Q: How does a small protein grip a site that mixes strand backbone, which needs hydrogen-bond partners, with greasy side chains and charged ones? That is the problem posed by a DUF1934 domain-containing protein from Eubacteriales.

The target sequence, possibly one domain of the protein: MIDVNISMHTKQYDNLGNEDLIEVTSKGSMYEKNNDIYIVYKEELEEGSVHVTTTIKISENEVFIKRFGAVKSDMKFVQGSETITKYRTPQGLFDIKINTQKLEINKLNKSIQLNIEYNMCIAGLFEGINKVSINAEELN

The starting 71-residue minibinder: GEVEAEVKSGDITIKFKRKGGPGTEEEFEKEFRILAKKLGIDPDKFSYEQKQVFLFAFQQIQPVVLRKLLN

Backbone model:
Amino acid sequence: MIDVNISMHTKQYDNLGNEDLIEVTSKGSMYEKNNDIYIVYKEELEEGSVHVTTTIKISENEVFIKRFGAVKSDMKFVQGSETITKYRTPQGLFDIKINTQKLEINKLNKSIQLNIEYNMCIAGLFEGINKVSINAEELN
Amino acid sequence: GEVEAEVKSGDITIKFKRKGGPGTEEEFEKEFRILAKKLGIDPDKFSYEQKQVFLFAFQQIQPVVLRKLLN
């Protein structure tokens, strides 16, 4: 397990012509288990009392992003496939559909870079194209 | 136009930038209101800019941004 700097860049286009750029930077940990790579980071939601842990599991042809704690979610990316996640709210469950068009995984010594391109649709709404770059690099 | 926002919490920094396209604000507001009803939140407590940031935080499941907007 090593300490890493995590940077995530998302560019999104929706069906209304809007373009969004989202940049996330964080510190976290990275380790390998059974040929899978795990990236883990923790988010503090409010004043040190509420936490969410995010785990990014990277396999040969699959990326799985799971959040635990005050927020629970799963996002699964499989090259050339559609995956469906159920999102829980007090009002019930929704479908979040993800159609993964590109999944590139580049492993280097003490770093990893992901490029993911996918369509996303939330409960039949807000369909958009997402281009995500995730880099995890050993802290010096 | 452009919308920019930044949220920091502990070791996490999230930057958001939106460049508006030819689509209409009216259609976004209509769809956001449907989503807000399903989530059990009051859409009238958010500015147009805040709704856009909420949507992307929700799509990415970015809890820090969601918490800030809901509080």

A: In the model, the binder pairs its second strand with a target strand and sets three helices against the neighbouring surface. All structures and binding changes here are computed, with none measured at the bench. Each trial mutates the best design so far, called the reference, and is compared with it.

Q: What does I61->Q do, in the loop after the binder's second helix?

A: Predicted affinity rises, and this becomes the reference. Isoleucine lies against target R67, S73 and Y87. Glutamine gives up that packing but keeps the backbone hydrogen bond to target R67. Meanwhile, binder F58 gains target F94 and binder L39 loses target T89. A polar side chain may be more comfortable beside an arginine and a serine.

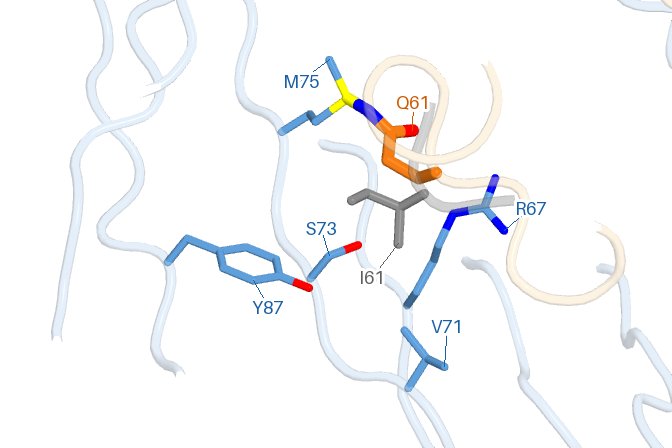
I61->Q near target R67, S73 and Y87, with the old side chain gray, the new one orange and target residues blue. In every panel, a dashed line is a polar contact in that particular model; some don't hold up in repeat predictions, and the text doesn't count them.

Q: And F56->V, in the second helix?

A: Predicted affinity rises sharply, so the valine is carried forward. Both residues touch target I22, and the contacts alone don't explain the gain. Possibly the ring is too bulky here, while valine supplies a hydrophobic surface without crowding.

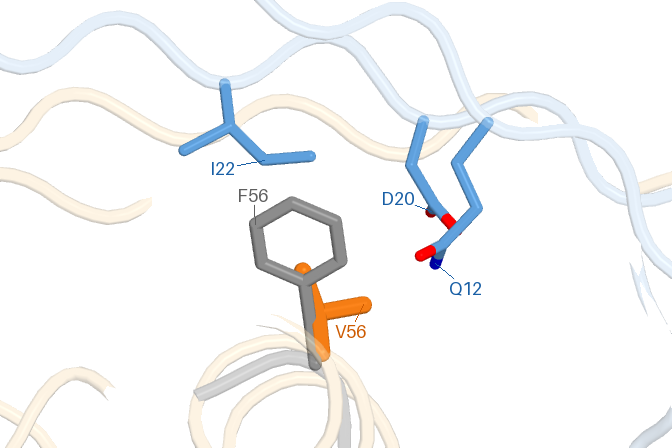
F56->V beside target Q12, D20 and I22.

Q: What about its neighbour, with L55->D?

A: There is a steep fall in predicted affinity, and leucine stays. It rests against target F126, whereas the aspartate variant cannot be placed reliably on the target. A carboxylate is costly to strip of water and probably a poor partner for that aromatic ring.

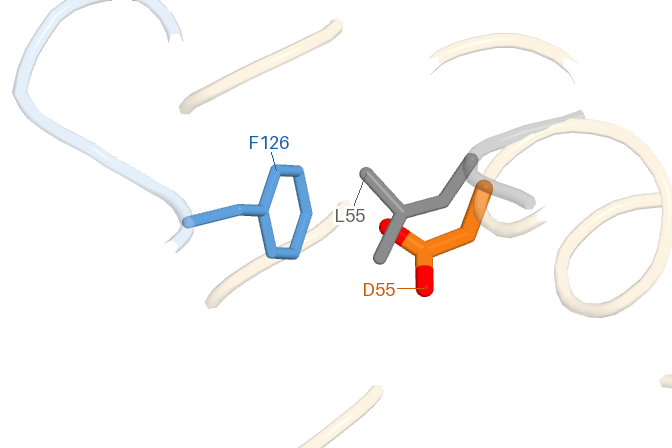
L55->D with target F126.

Q: How does Q60->F fare, further along that helix?

A: Predicted affinity falls, so the reference keeps glutamine. Its amide hydrogen-bonds to target Q12 and N130, and the side chain also touches target I22. Phenylalanine contacts target T10, Q12 and I22 and makes a backbone hydrogen bond to target R67, while binder Q59 gains target I122. These additions apparently don't repay the two amide bonds, which a phenyl ring cannot supply.

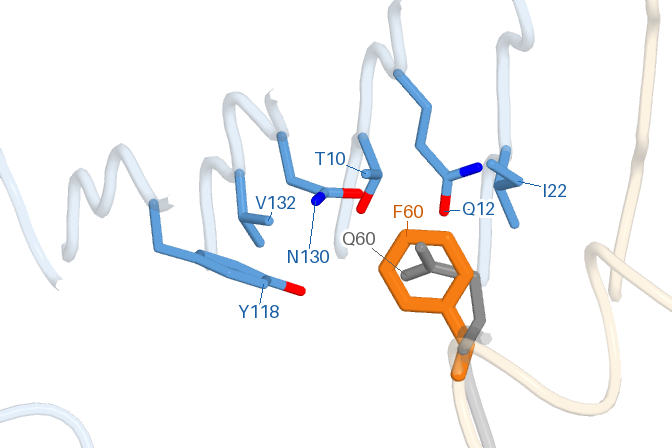
Q60->F among target T10, Q12, I22 and N130.

Q: What happens when I12->S in the second strand comes with Q59->G in the second helix?

A: Predicted affinity falls a long way, and neither is kept. Binder I12 covers target V24, S26 and E43, while serine offers only a hydrogen bond to S26. Binder Q59 hydrogen-bonds to target Q12, while glycine merely grazes target M75, M120 and I122, and may loosen the helix. Contacts shift elsewhere too, including a lost bond from binder E31 to the backbone of target F126. Either mutation, or both, could be responsible.

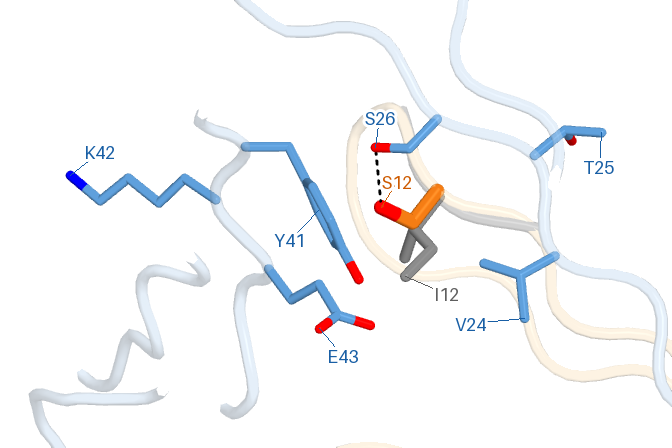
I12->S near target V24, S26, Y41 and E43.

Q: And I12->D on its own?

A: This brings a large fall in predicted affinity and is dropped. The variant has no dependable binding geometry, so its contacts can't be read. Presumably aspartate sacrifices isoleucine's packing and puts a negative charge close to target E43, which would repel it.

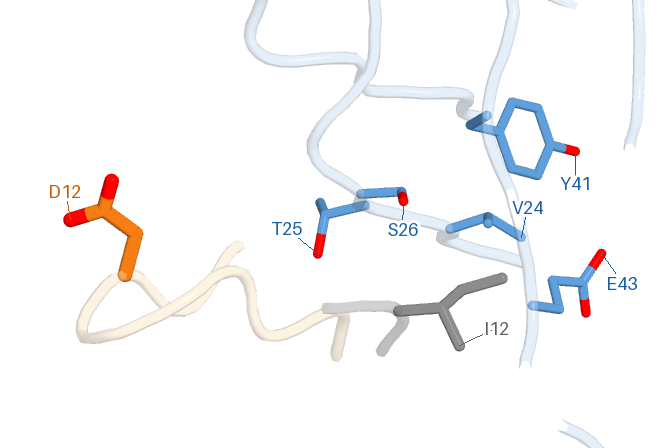
I12->D, overlaid on the reference pose, with target V24, S26 and E43.

Q: What does T13->L do, one step along the strand?

A: Predicted affinity holds about level, and threonine remains. Either residue pairs with target T25 through the backbone, which likely explains why the side chain matters little. Binder E27 loses its contact with target L16 at no evident cost.

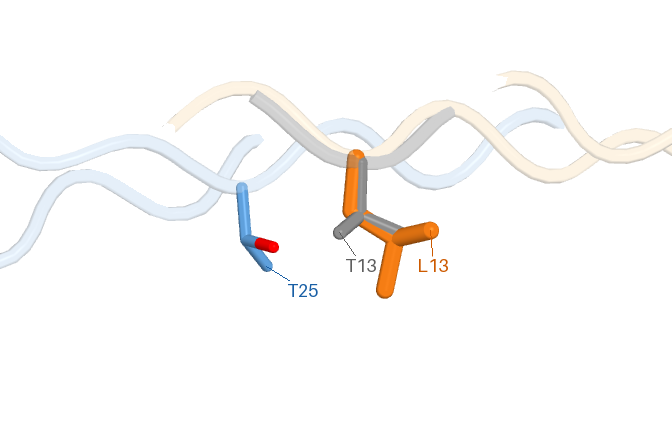
T13->L opposite target T25.

Q: How about K19->H, near that strand's end?

A: The prediction hardly moves, leaving the reference as it is. Histidine keeps lysine's main-chain hydrogen bond with target E19, and binder I12 picks up target Y41. Lysine's positive charge seems dispensable despite its acidic partner.

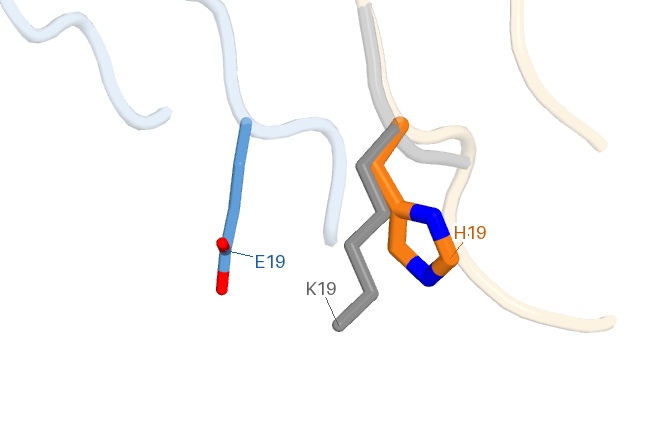
K19->H opposite target E19.

Q: What comes of I14->V in that strand, together with G21->P in the following loop?

A: Predicted affinity rises, and both join the reference. Valine touches target V24, as isoleucine does. Glycine's backbone hydrogen bonds to target G17 and N18 give way to proline resting against G17, and binder F16 shifts from target D20 toward I22. Proline may stiffen the loop enough to offset the lost bonds, but this trial doesn't separate the two mutations.

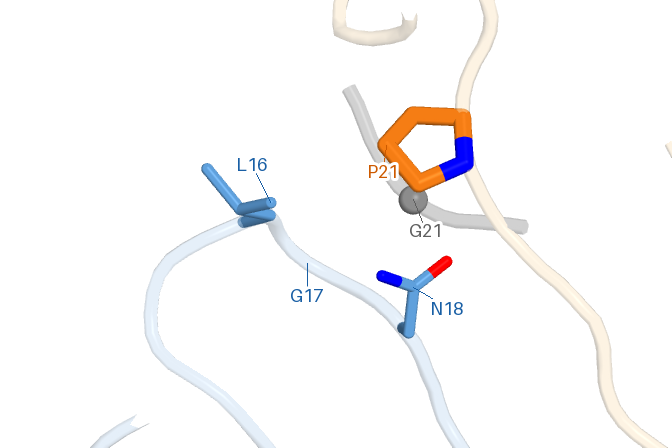
G21->P beside target L16, G17 and N18.

Q: And D11->V, in the loop before that strand, with E31->D in the first helix?

A: Predicted affinity falls heavily, and the pair is discarded. In the reference, binder D11 lies against target K27, and binder E31 touches target L125 and F126 and hydrogen-bonds to the F126 backbone. No trustworthy complex emerges for the variant. Removing a negative charge beside a lysine could hurt, as could placing a shorter, less helix-friendly acid at 31.

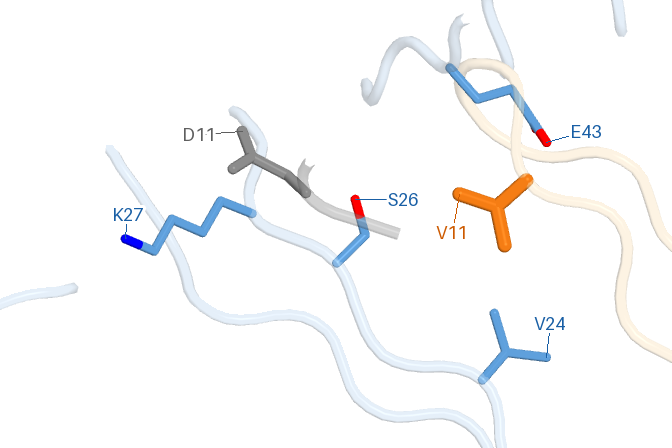
D11->V, overlaid on the reference pose, with target S26, K27 and E43.

Q: What about T13->E with E31->Q?

A: Predicted affinity is essentially unchanged, so neither is adopted. Glutamate at 13 preserves the backbone pairing with target T25. Glutamine at 31 leaves target L125 and F126 for target L16, which suggests that the glutamate's hydrogen bond there is not essential.

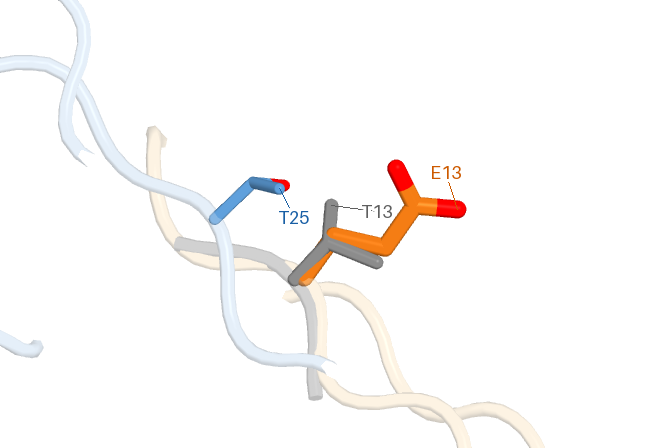
T13->E opposite target T25.

Q: Does reversing the charge with E31->R matter?

A: Predicted affinity stays about where it is, and E31 is retained. Arginine touches target L16 and F126, and replaces the bond to the F126 backbone with bonds to target N15 and the backbone of target L125. Binder Q59 also trades packing against target Q12 for I122. A new set of hydrogen bonds need not bring a net gain.

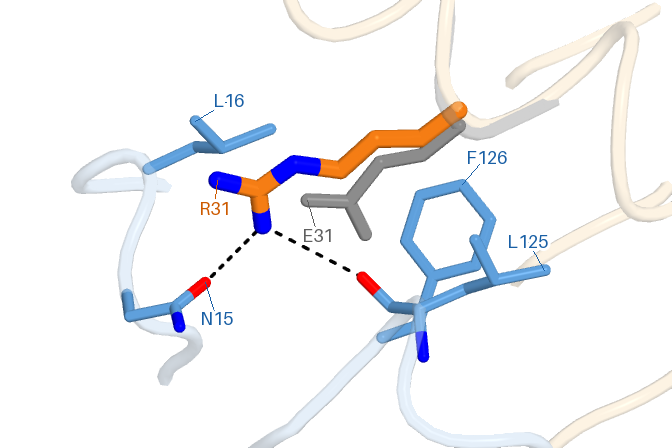
E31->R among target N15, L16, L125 and F126.

Q: What does Q61->G do?

A: Predicted affinity falls sharply, so glutamine stays. In the current reference its side chain hydrogen-bonds to target S73. Glycine loses that bond while keeping the backbone bond to target R67, and binder Q59 stops packing against target Q12. The missing amide and a floppier loop may both contribute.

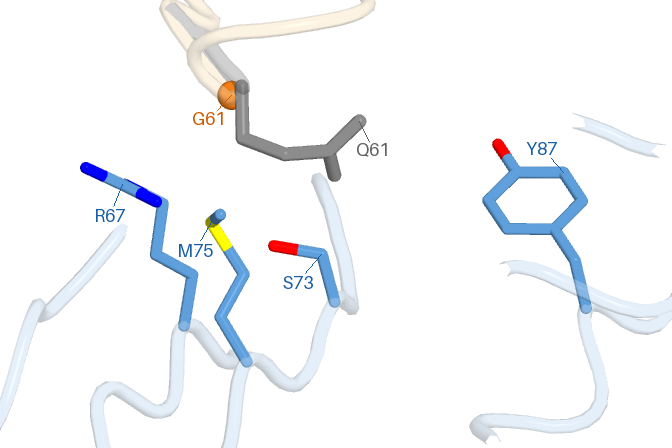
Q61->G near target R67, S73, M75 and Y87.

Q: And E31->M, back in the first helix?

A: It makes no appreciable difference to predicted affinity and isn't carried forward. Methionine leans on target L16 in place of glutamate's contacts with target L125 and F126. This position seems to accept long side chains of varied chemistry. That casts suspicion on D11->V in the earlier pair, although the shorter aspartate at 31 is untested alone.

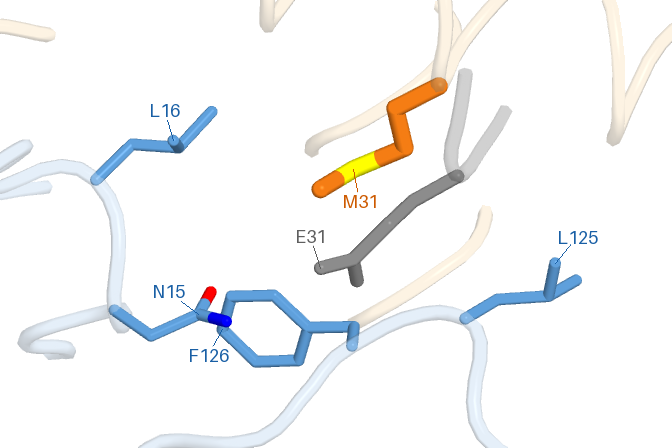
E31->M among target N15, L16, L125 and F126.

Q: How do F16->I and G20->I fare together, both in the second strand?

A: They bring a rise in predicted affinity and form the new reference. Isoleucine at 16 keeps the ring's contact with target I22. Position 20 stays marginal, brushing target G17 and N18 as glycine and only N18 as isoleucine. Binder P21 gains target N18, and binder F58 moves from target I122 to F126. Beta-branched residues favor strands and may steady this one, though neither mutation can be credited alone.

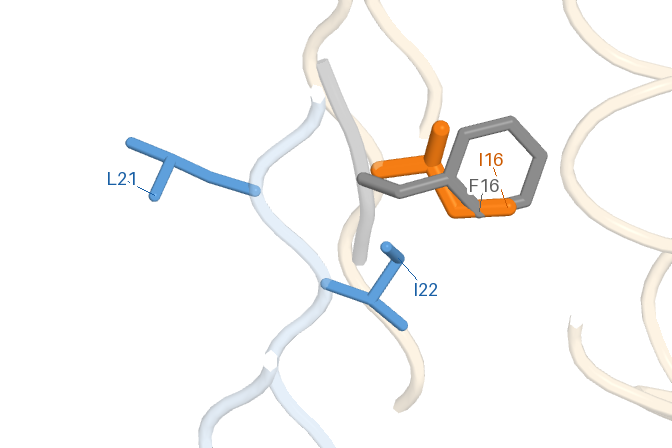
F16->I beside target L21 and I22.

Q: What about K19->R?

A: Predicted affinity is much the same, and lysine is kept. The backbone bond with target E19 persists, and binder F58 regains target I122. As with histidine, the main chain appears to do the work.

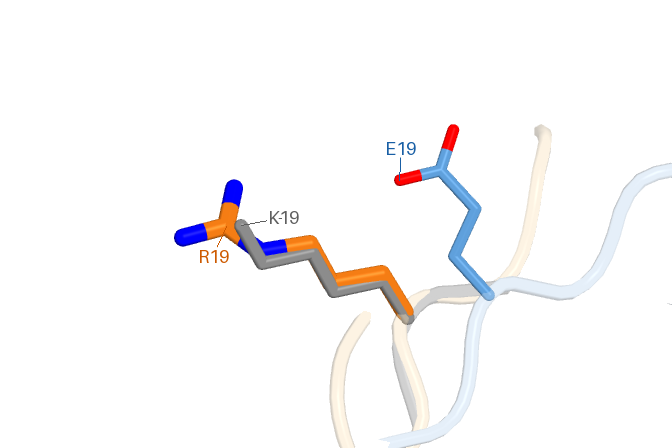
K19->R opposite target E19.

Q: And K38->T, in the first helix?

A: The predicted affinity is steady, so the reference stands. Lysine touches target L125, whereas threonine touches target F94. Binder I34 loses target L125 and binder P63 loses target E43, a rearrangement the interface apparently absorbs.

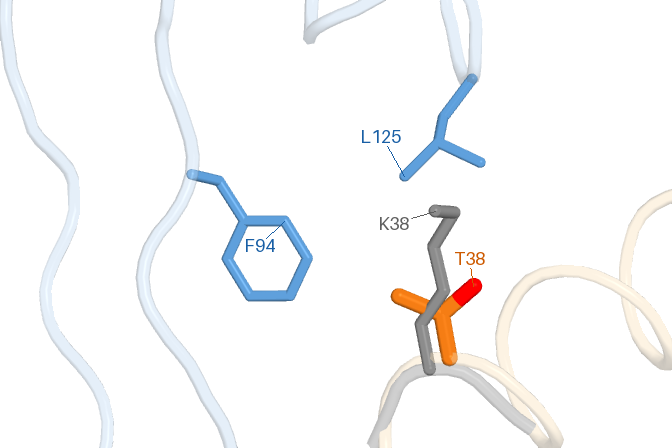
K38->T with target F94 and L125.

Q: Which design comes out best overall?

A: The one carrying I14->V, F16->I, G20->I, G21->P, F56->V and I61->Q, whose predicted affinity is far above that of the start.

Its sequence: GEVEAEVKSGDITVKIKRKIPPGTEEEFEKEFRILAKKLGIDPDKFSYEQKQVFLVAFQQQQPVVLRKLLN

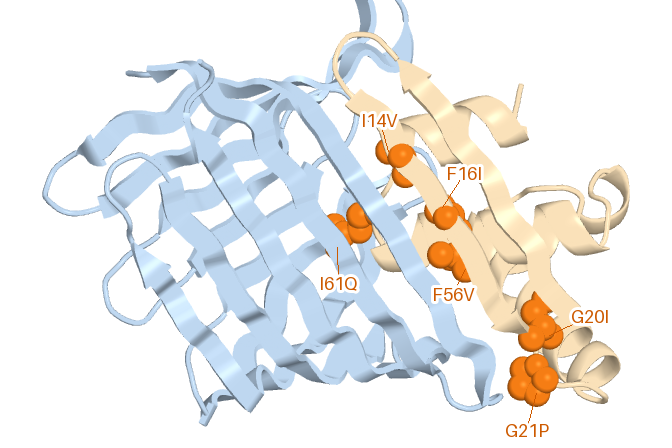
The final complex, with the target pale blue, the binder pale orange and side chains that differ from the start as orange spheres.

Q: So what does this target want from a binder?

A: The predictions favor a strand whose backbone at 13, 15, 17 and 19 pairs with target T25, E23, L21 and E19, with some freedom in the side chains at 13 and 19. Between these, aliphatic residues at binder 12, 14 and 16 cover target V24 and I22. Valine at 14 with proline at 21, and isoleucines at 16 and 20, are supported only as pairs.

In and just after the second helix, they favor leucine at 55 against target F126, a compact valine at 56 against target I22, and glutamines at 60 and 61 to hydrogen-bond with target Q12, N130 and S73. The best model also has binder R18 forming salt bridges with target D14 and D20, binder F58 among the target's aromatic rings, binder Q59 bonded to target Q12, and the third helix over target L45, though no trial isolates these.

Binder positions 31 and 38 tolerate some variation. The predictions argue against aspartate at 12 or 55, phenylalanine at 56 or 60, and glycine or isoleucine at 61, as well as I12->S with Q59->G and D11->V with E31->D.